Designing a minibinder against a GNAT family protein

The target is a GNAT family protein from an unclassified Paenibacillus.

Target sequence: MRYAQDEGYWLGIWNNNELVGSIGYLYIDRENEKTEIGYWLGKEYEGKGIIFNSVKVLIHYAFDELKLNKVEIGVATENMKSRAIPEKLGFKHEGELRDYEYINGRFLNRIIYGLKAEEWS

Starting binder: SGEAMLRVIEALYNRLAHRLAGDPEKVARYEREKAEGRKLLEEDIAEWEARGLDLDEFHLDIDGPDDPDAPLPPV

The two are predicted to dock like this:
Amino acid sequence: MRYAQDEGYWLGIWNNNELVGSIGYLYIDRENEKTEIGYWLGKEYEGKGIIFNSVKVLIHYAFDELKLNKVEIGVATENMKSRAIPEKLGFKHEGELRDYEYINGRFLNRIIYGLKAEEWS
Amino acid sequence: SGEAMLRVIEALYNRLAHRLAGDPEKVARYEREKAEGRKLLEEDIAEWEARGLDLDEFHLDIDGPDDPDAPLPPV
């Protein structure tokens, strides 16, 4: 039996005892058949593959194993590198939340991207 | 190392291919994506090392299993 109620399933990415990134499902909402994927990677570790491939396989797992209907990704509007991931994978822009979070002395807007199972070929 | 990260990603693809063995089109897609992912990550690792990053202790700390047959834990 799957642990749908287990808190936080995150893959930590470490180098020399320093956490340099993470990726995972923020929640799995079985009732509404959806999840949200979250990720970050330190600037020194920018690249083409590590986050992109992890997000891709987590999408496959969400749709093909967990049988969910929808995957969401939320990104601060100014974070162009994080936005590139859902945009390359065919997510749709579904909205923008103004002053969604307060970080480092300022408010940040958040873009919500969504992908439905029927859109994932 | 980056090889450890590749093993985790590839294990997830292997599990999907095993679970969906009756759908050869999806299995073929997973195999292509697995191969592409390995190539891209190897390129990233080479670039990081060329920039002087020390990757001796680079690893993925998995709260889930390394076994390709085990399920991913939910969030």

Every structure and outcome here comes from a model's prediction, and none from an experiment.

Problem. What happens with methionine in place of the binder's Arg19 and tyrosine in place of its Arg29? Arg19, in the first helix, forms a salt bridge with target Glu65. Arg29, in the second, lies against target His60 and Trp120 and hydrogen-bonds to the backbone of Ser121.

Solution. Predicted affinity falls sharply, and the model cannot place the binder reliably. Losing the arginines' polar contacts may be why, though either swap could be responsible. The starting design remains the current lead.

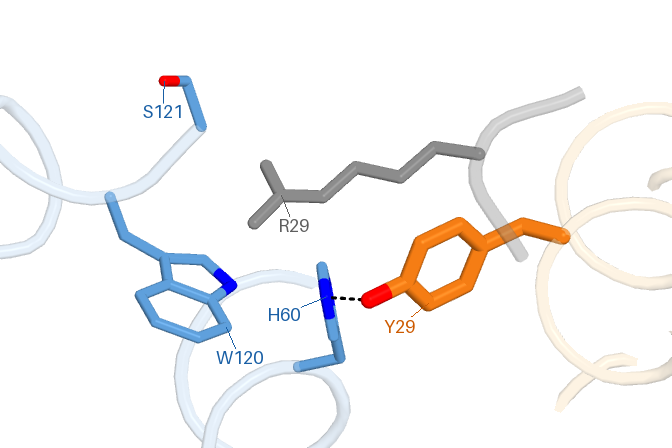
Tyrosine in place of Arg29 near target His60, Trp120 and Ser121, with the old side chain gray, the new orange and target residues blue. Throughout, dashed lines are the polar contacts of just the one model drawn; some don't hold up in repeat predictions, and the text doesn't count them.

Problem. Binder Glu31, in the second helix, has no lasting contact with the target. Does arginine in its place matter?

Solution. Predicted affinity holds level, and the swap is dropped. Arginine finds no partner either, which probably explains why reversing the charge is tolerated.

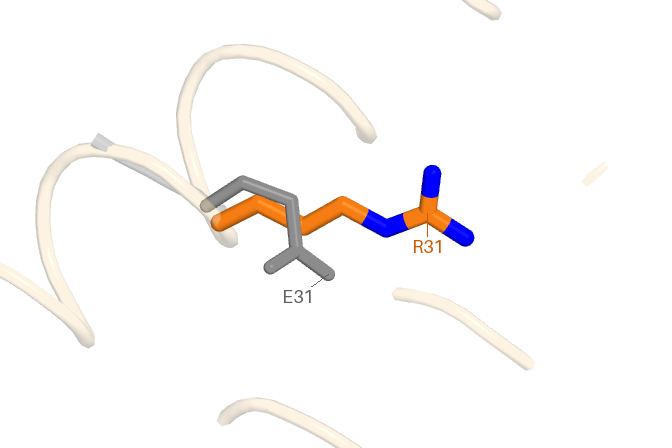
Arginine in place of Glu31, with no target residue near enough to show.

Problem. Binder Tyr30 rests against target His60 and hydrogen-bonds to Asp64. How does lysine fare in its place?

Solution. This variant is far less likely to bind, by the model, and has no dependable pose. Lysine could in principle pair with Asp64, but it lacks the flat ring that seems to suit His60.

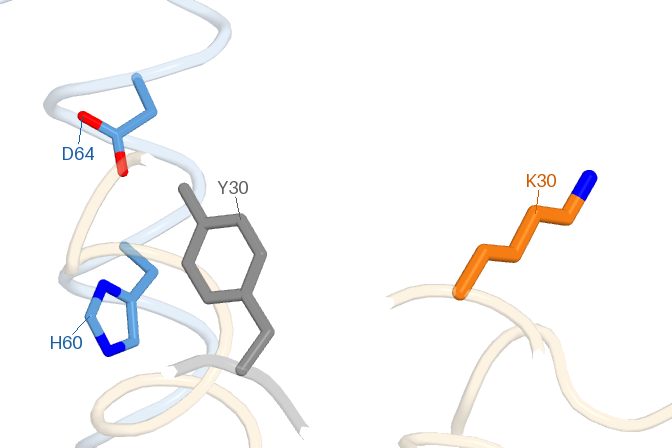
Lysine in place of Tyr30, overlaid beside target His60 and Asp64.

Problem. What about glutamate in place of binder Trp48, with aspartate in place of Gly64? The tryptophan leans on target Tyr45 and hydrogen-bonds to the backbone of Glu46, while the loop glycine has no regular partner.

Solution. Predicted affinity falls, and the binding position becomes uncertain. Trading a large ring for a charge may be the cause, but aspartate could also restrict the loop.

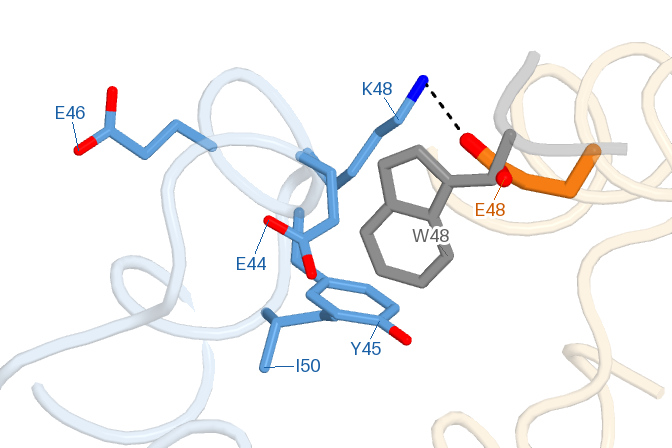
Glutamate in place of Trp48 among target Glu44, Tyr45, Glu46, Lys48 and Ile50.

Problem. The binder's loop residue Asp63 only grazes target Tyr9 and Trp10. What does serine in its place do?

Solution. Predicted affinity is essentially unchanged, so Asp63 stays. Serine makes a backbone hydrogen bond with Trp10, but amid small shifts elsewhere this brings no net gain.

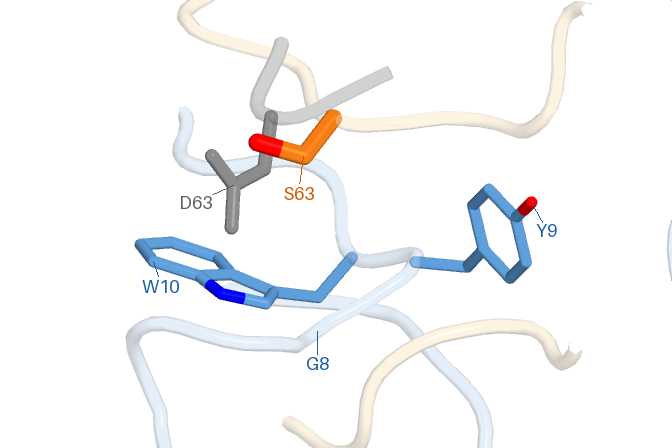
Serine in place of Asp63 near target Gly8, Tyr9 and Trp10.

Problem. Binder Glu33 lies against target Lys56 and His60, hydrogen-bonding to the histidine. What follows from lysine in place of Glu33?

Solution. Predicted affinity falls steeply, and no trustworthy pose emerges. Lysine cannot accept a hydrogen bond from His60, and Lys56 probably repels it.

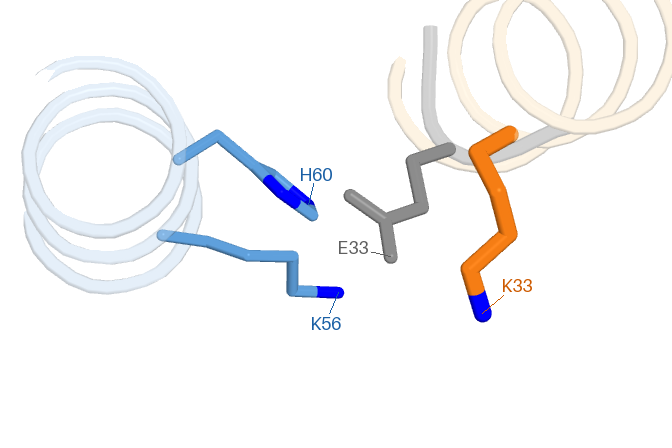
Lysine in place of Glu33, overlaid beside target Lys56 and His60.

Problem. Binder Leu20 touches target Asp64, while binder His59, on a strand, contacts target Trp14 through both backbone and side chain. What comes of asparagine in place of Leu20 and tyrosine in place of His59?

Solution. Predicted affinity rises, and this becomes the current lead. Tyr59 keeps both kinds of contact with Trp14, while Asn20 only brushes Asp64. A larger ring may suit the tryptophan, or a polar residue the acidic patch; the trial cannot separate them.

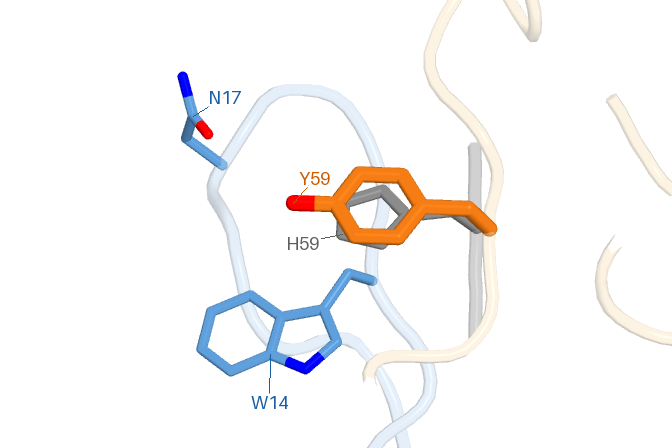
Tyrosine in place of His59 near target Trp14 and Asn17.

Problem. Binder Ile9, in the first helix, just reaches target Ser54 and Val57. How does methionine in its place compare?

Solution. The design is less likely to bind, by the model, and Ile9 stays. Methionine settles against target Asn53 and Ser54, so contact increases, leaving the decline unexplained.

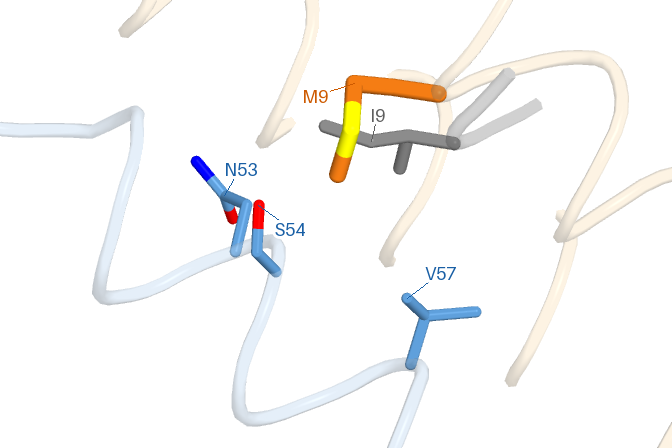
Methionine in place of Ile9 near target Asn53, Ser54 and Val57.

Problem. Binder Leu41, in the second helix, sits against target Ile50. What is the effect of lysine in place of Leu41?

Solution. Predicted affinity falls. Lysine still reaches Ile50, but the binder shifts position. A charged tip probably suits this hydrophobic spot less than leucine does.

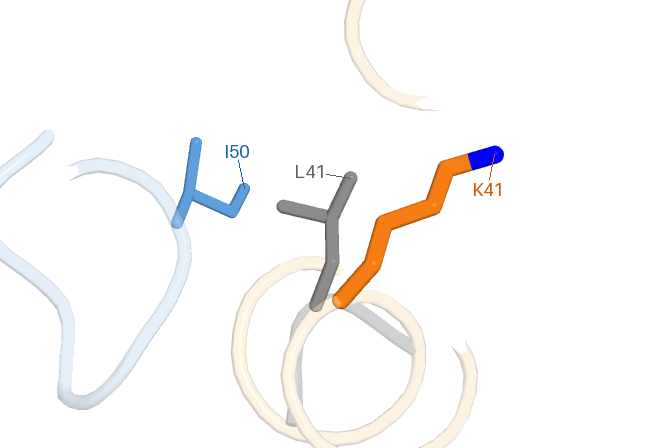
Lysine in place of Leu41 beside target Ile50.

Problem. In the current lead, binder Asp63 has no consistent target contact. What does proline in its place bring?

Solution. Predicted affinity rises, and the proline is carried forward. It nestles against target Tyr9, and elsewhere binder Asn20 gains a hydrogen bond to target Glu65. Since serine made no difference here, proline's ring or its stiffening of the loop is a likelier reason than loss of the charge.

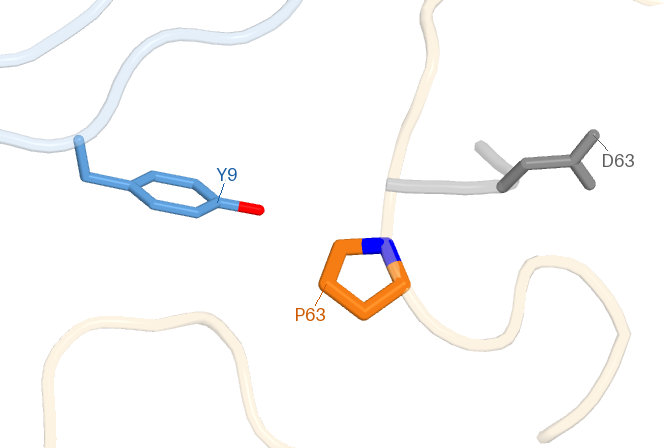
Proline in place of Asp63 near target Tyr9, with the earlier binder overlaid.

Problem. Binder Arg51 hydrogen-bonds to the backbone of target Glu44, and binder Pro73, in the tail, rests on target Tyr9. What if serine goes in place of Arg51 and glutamine in place of Pro73?

Solution. By the model, the pair is much less likely to bind. Ser51 loses touch with the target, and Gln73 scarcely meets Tyr9. Either loss could account for the result.

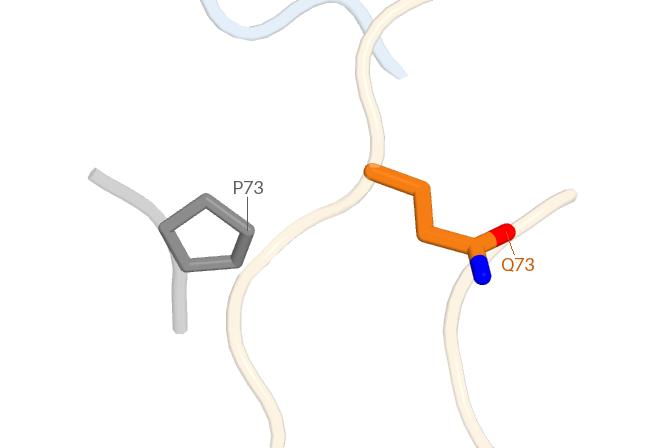
Glutamine in place of Pro73, with the earlier binder overlaid and no target residue near enough to show.

Problem. How does the binder respond to lysine in place of Leu16, aspartate in place of Leu55 and proline in place of Tyr59? Leu16 lies against target His60 and Tyr61, Leu55 skims Asn15 and Tyr45, and Tyr59 pairs with Trp14.

Solution. Predicted affinity falls a long way, with no reliable pose. Proline lacks the backbone NH used in strand pairing, and lysine brings charge to a hydrophobic contact, but no single swap can be blamed.

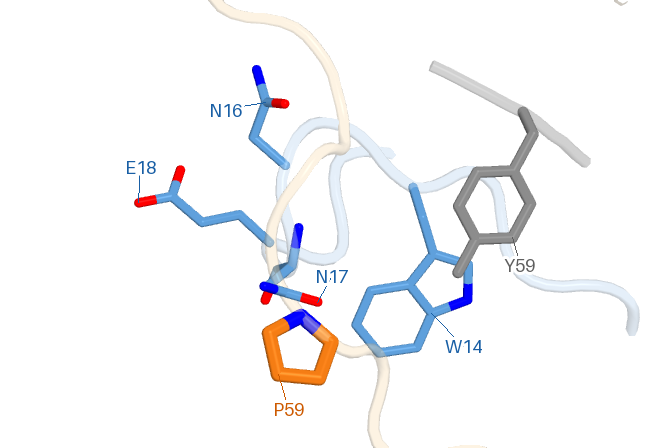
Proline in place of Tyr59, overlaid near target Trp14, Asn16, Asn17 and Glu18.

Problem. Binder Trp48 now touches target Tyr45, Glu46 and Ile50, and hydrogen-bonds to the Glu46 backbone. What changes with phenylalanine in its place?

Solution. Predicted affinity stays about the same, and tryptophan is kept. Phenylalanine still lies against Tyr45 and Glu46 without the hydrogen bond, suggesting that the ring matters more.

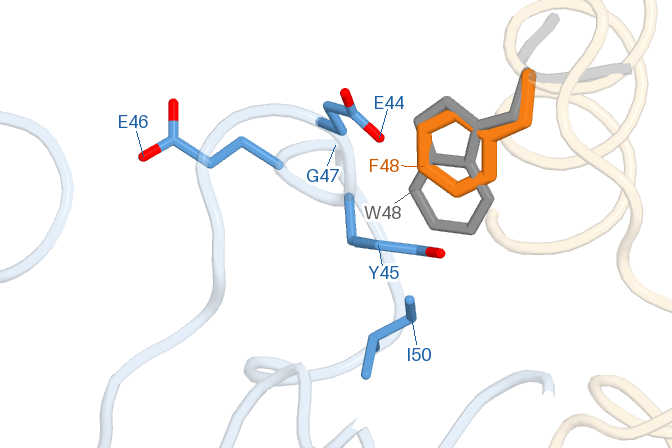
Phenylalanine in place of Trp48 near target Tyr45, Glu46 and Ile50.

Problem. What results from threonine in place of Val8, methionine in place of Ile9 and methionine in place of Arg15, all in the binder's first helix? Ile9 lightly touches target Asn53 and Ser54; the others have no stable contact in the current lead.

Solution. The design is more likely to bind, by the model, and all three swaps are kept. Met9 meets target Ile50 and Asn53, Met15 reaches Tyr61, and Thr8 remains without a partner. Met9 alone lowered predicted affinity earlier, so the gain may come from its companions or from the altered background.

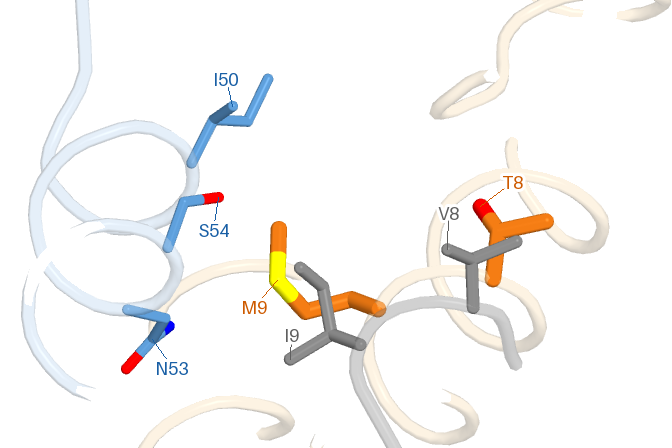
Methionine in place of Ile9 and threonine in place of Val8, near target Ile50, Asn53 and Ser54.

Problem. Binder Tyr59 pairs with and leans on target Trp14, and the backbone of binder Pro74 hydrogen-bonds to target Arg30. What do alanine in place of Tyr59 and valine in place of Pro74 do?

Solution. Predicted affinity falls heavily. Ala59 keeps the backbone pairing but not the side-chain contact, and Val74 touches target Tyr9 instead of Arg30. The missing ring or the rearranged tail may be responsible.

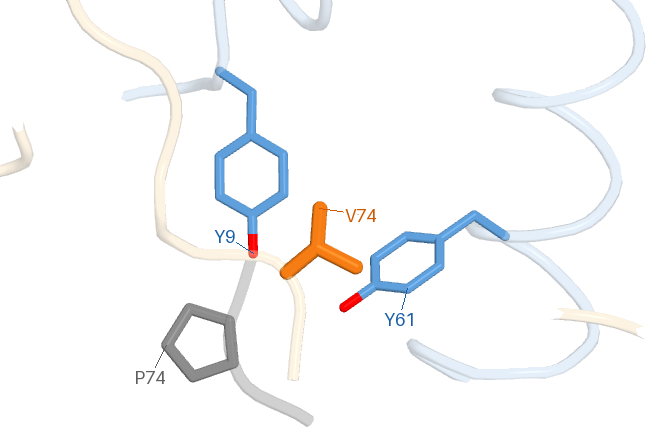
Valine in place of Pro74 near target Tyr9 and Tyr61, with the earlier binder overlaid.

Problem. Binder Met9 contacts target Ile50 and Asn53, and binder Arg29 contacts His60, Trp120 and Ser121. What happens with arginine in place of Met9 and alanine in place of Arg29?

Solution. The model finds this variant far less likely to bind and gives it no settled pose. Charge beside Ile50 and the loss of Arg29's reach are both plausible causes.

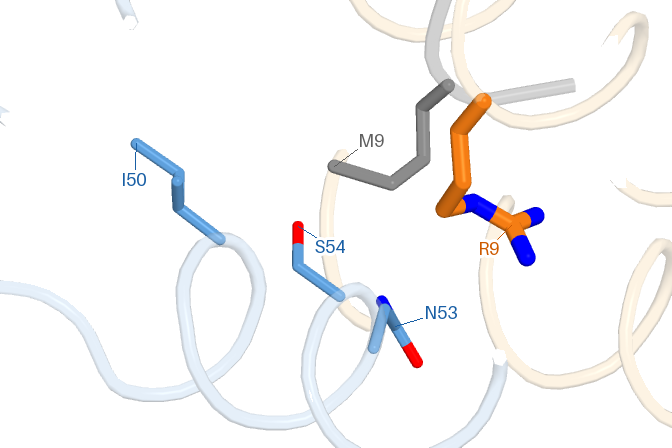
Arginine in place of Met9 near target Ile50, Asn53 and Ser54.

The best design overall carries Thr8, Met9, Met15, Asn20, Tyr59 and Pro63. Its predicted affinity is far above that of the start, and its interface is modelled with confidence.

Final binder: SGEAMLRTMEALYNMLAHRNAGDPEKVARYEREKAEGRKLLEEDIAEWEARGLDLDEFYLDIPGPDDPDAPLPPV

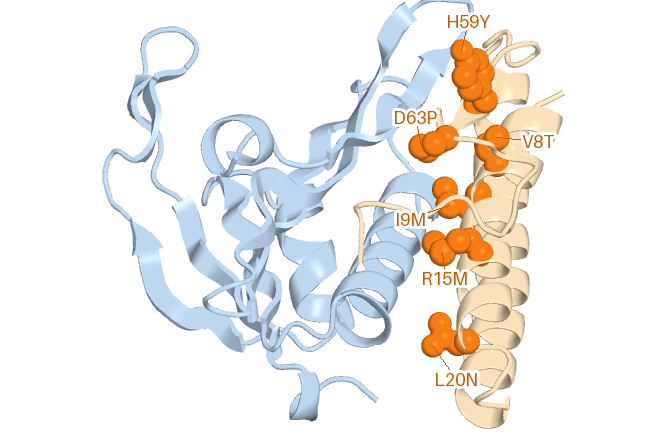
The final complex, with the target pale blue, the binder pale orange and side chains that differ from the start as orange spheres.

Along the target helix running from Ile50 to Glu65, the predictions favor hydrophobic side chains at binder positions 9, 12, 13, 15, 16 and 41, facing Ile50, Val57 and Tyr61. They favor Tyr30 and Glu33 against target His60, while binder Arg19 and Lys26 form salt bridges with Glu65 and Asp64, and Arg29 reaches Trp120. The evidence is most direct at positions 30, 33 and 41, each changed alone.

Elsewhere, the predictions favor an aromatic ring at binder position 48 against target Tyr45, a strand pairing with target Gly12 and Trp14 that bears a ring at position 59, and prolines at 63, 73 and 74. They argue against lysine at 30, 33 or 41 and, less certainly because the swaps came in groups, against new charges on hydrophobic contacts, proline within the strand, and removing Arg19, Arg29 or Arg51.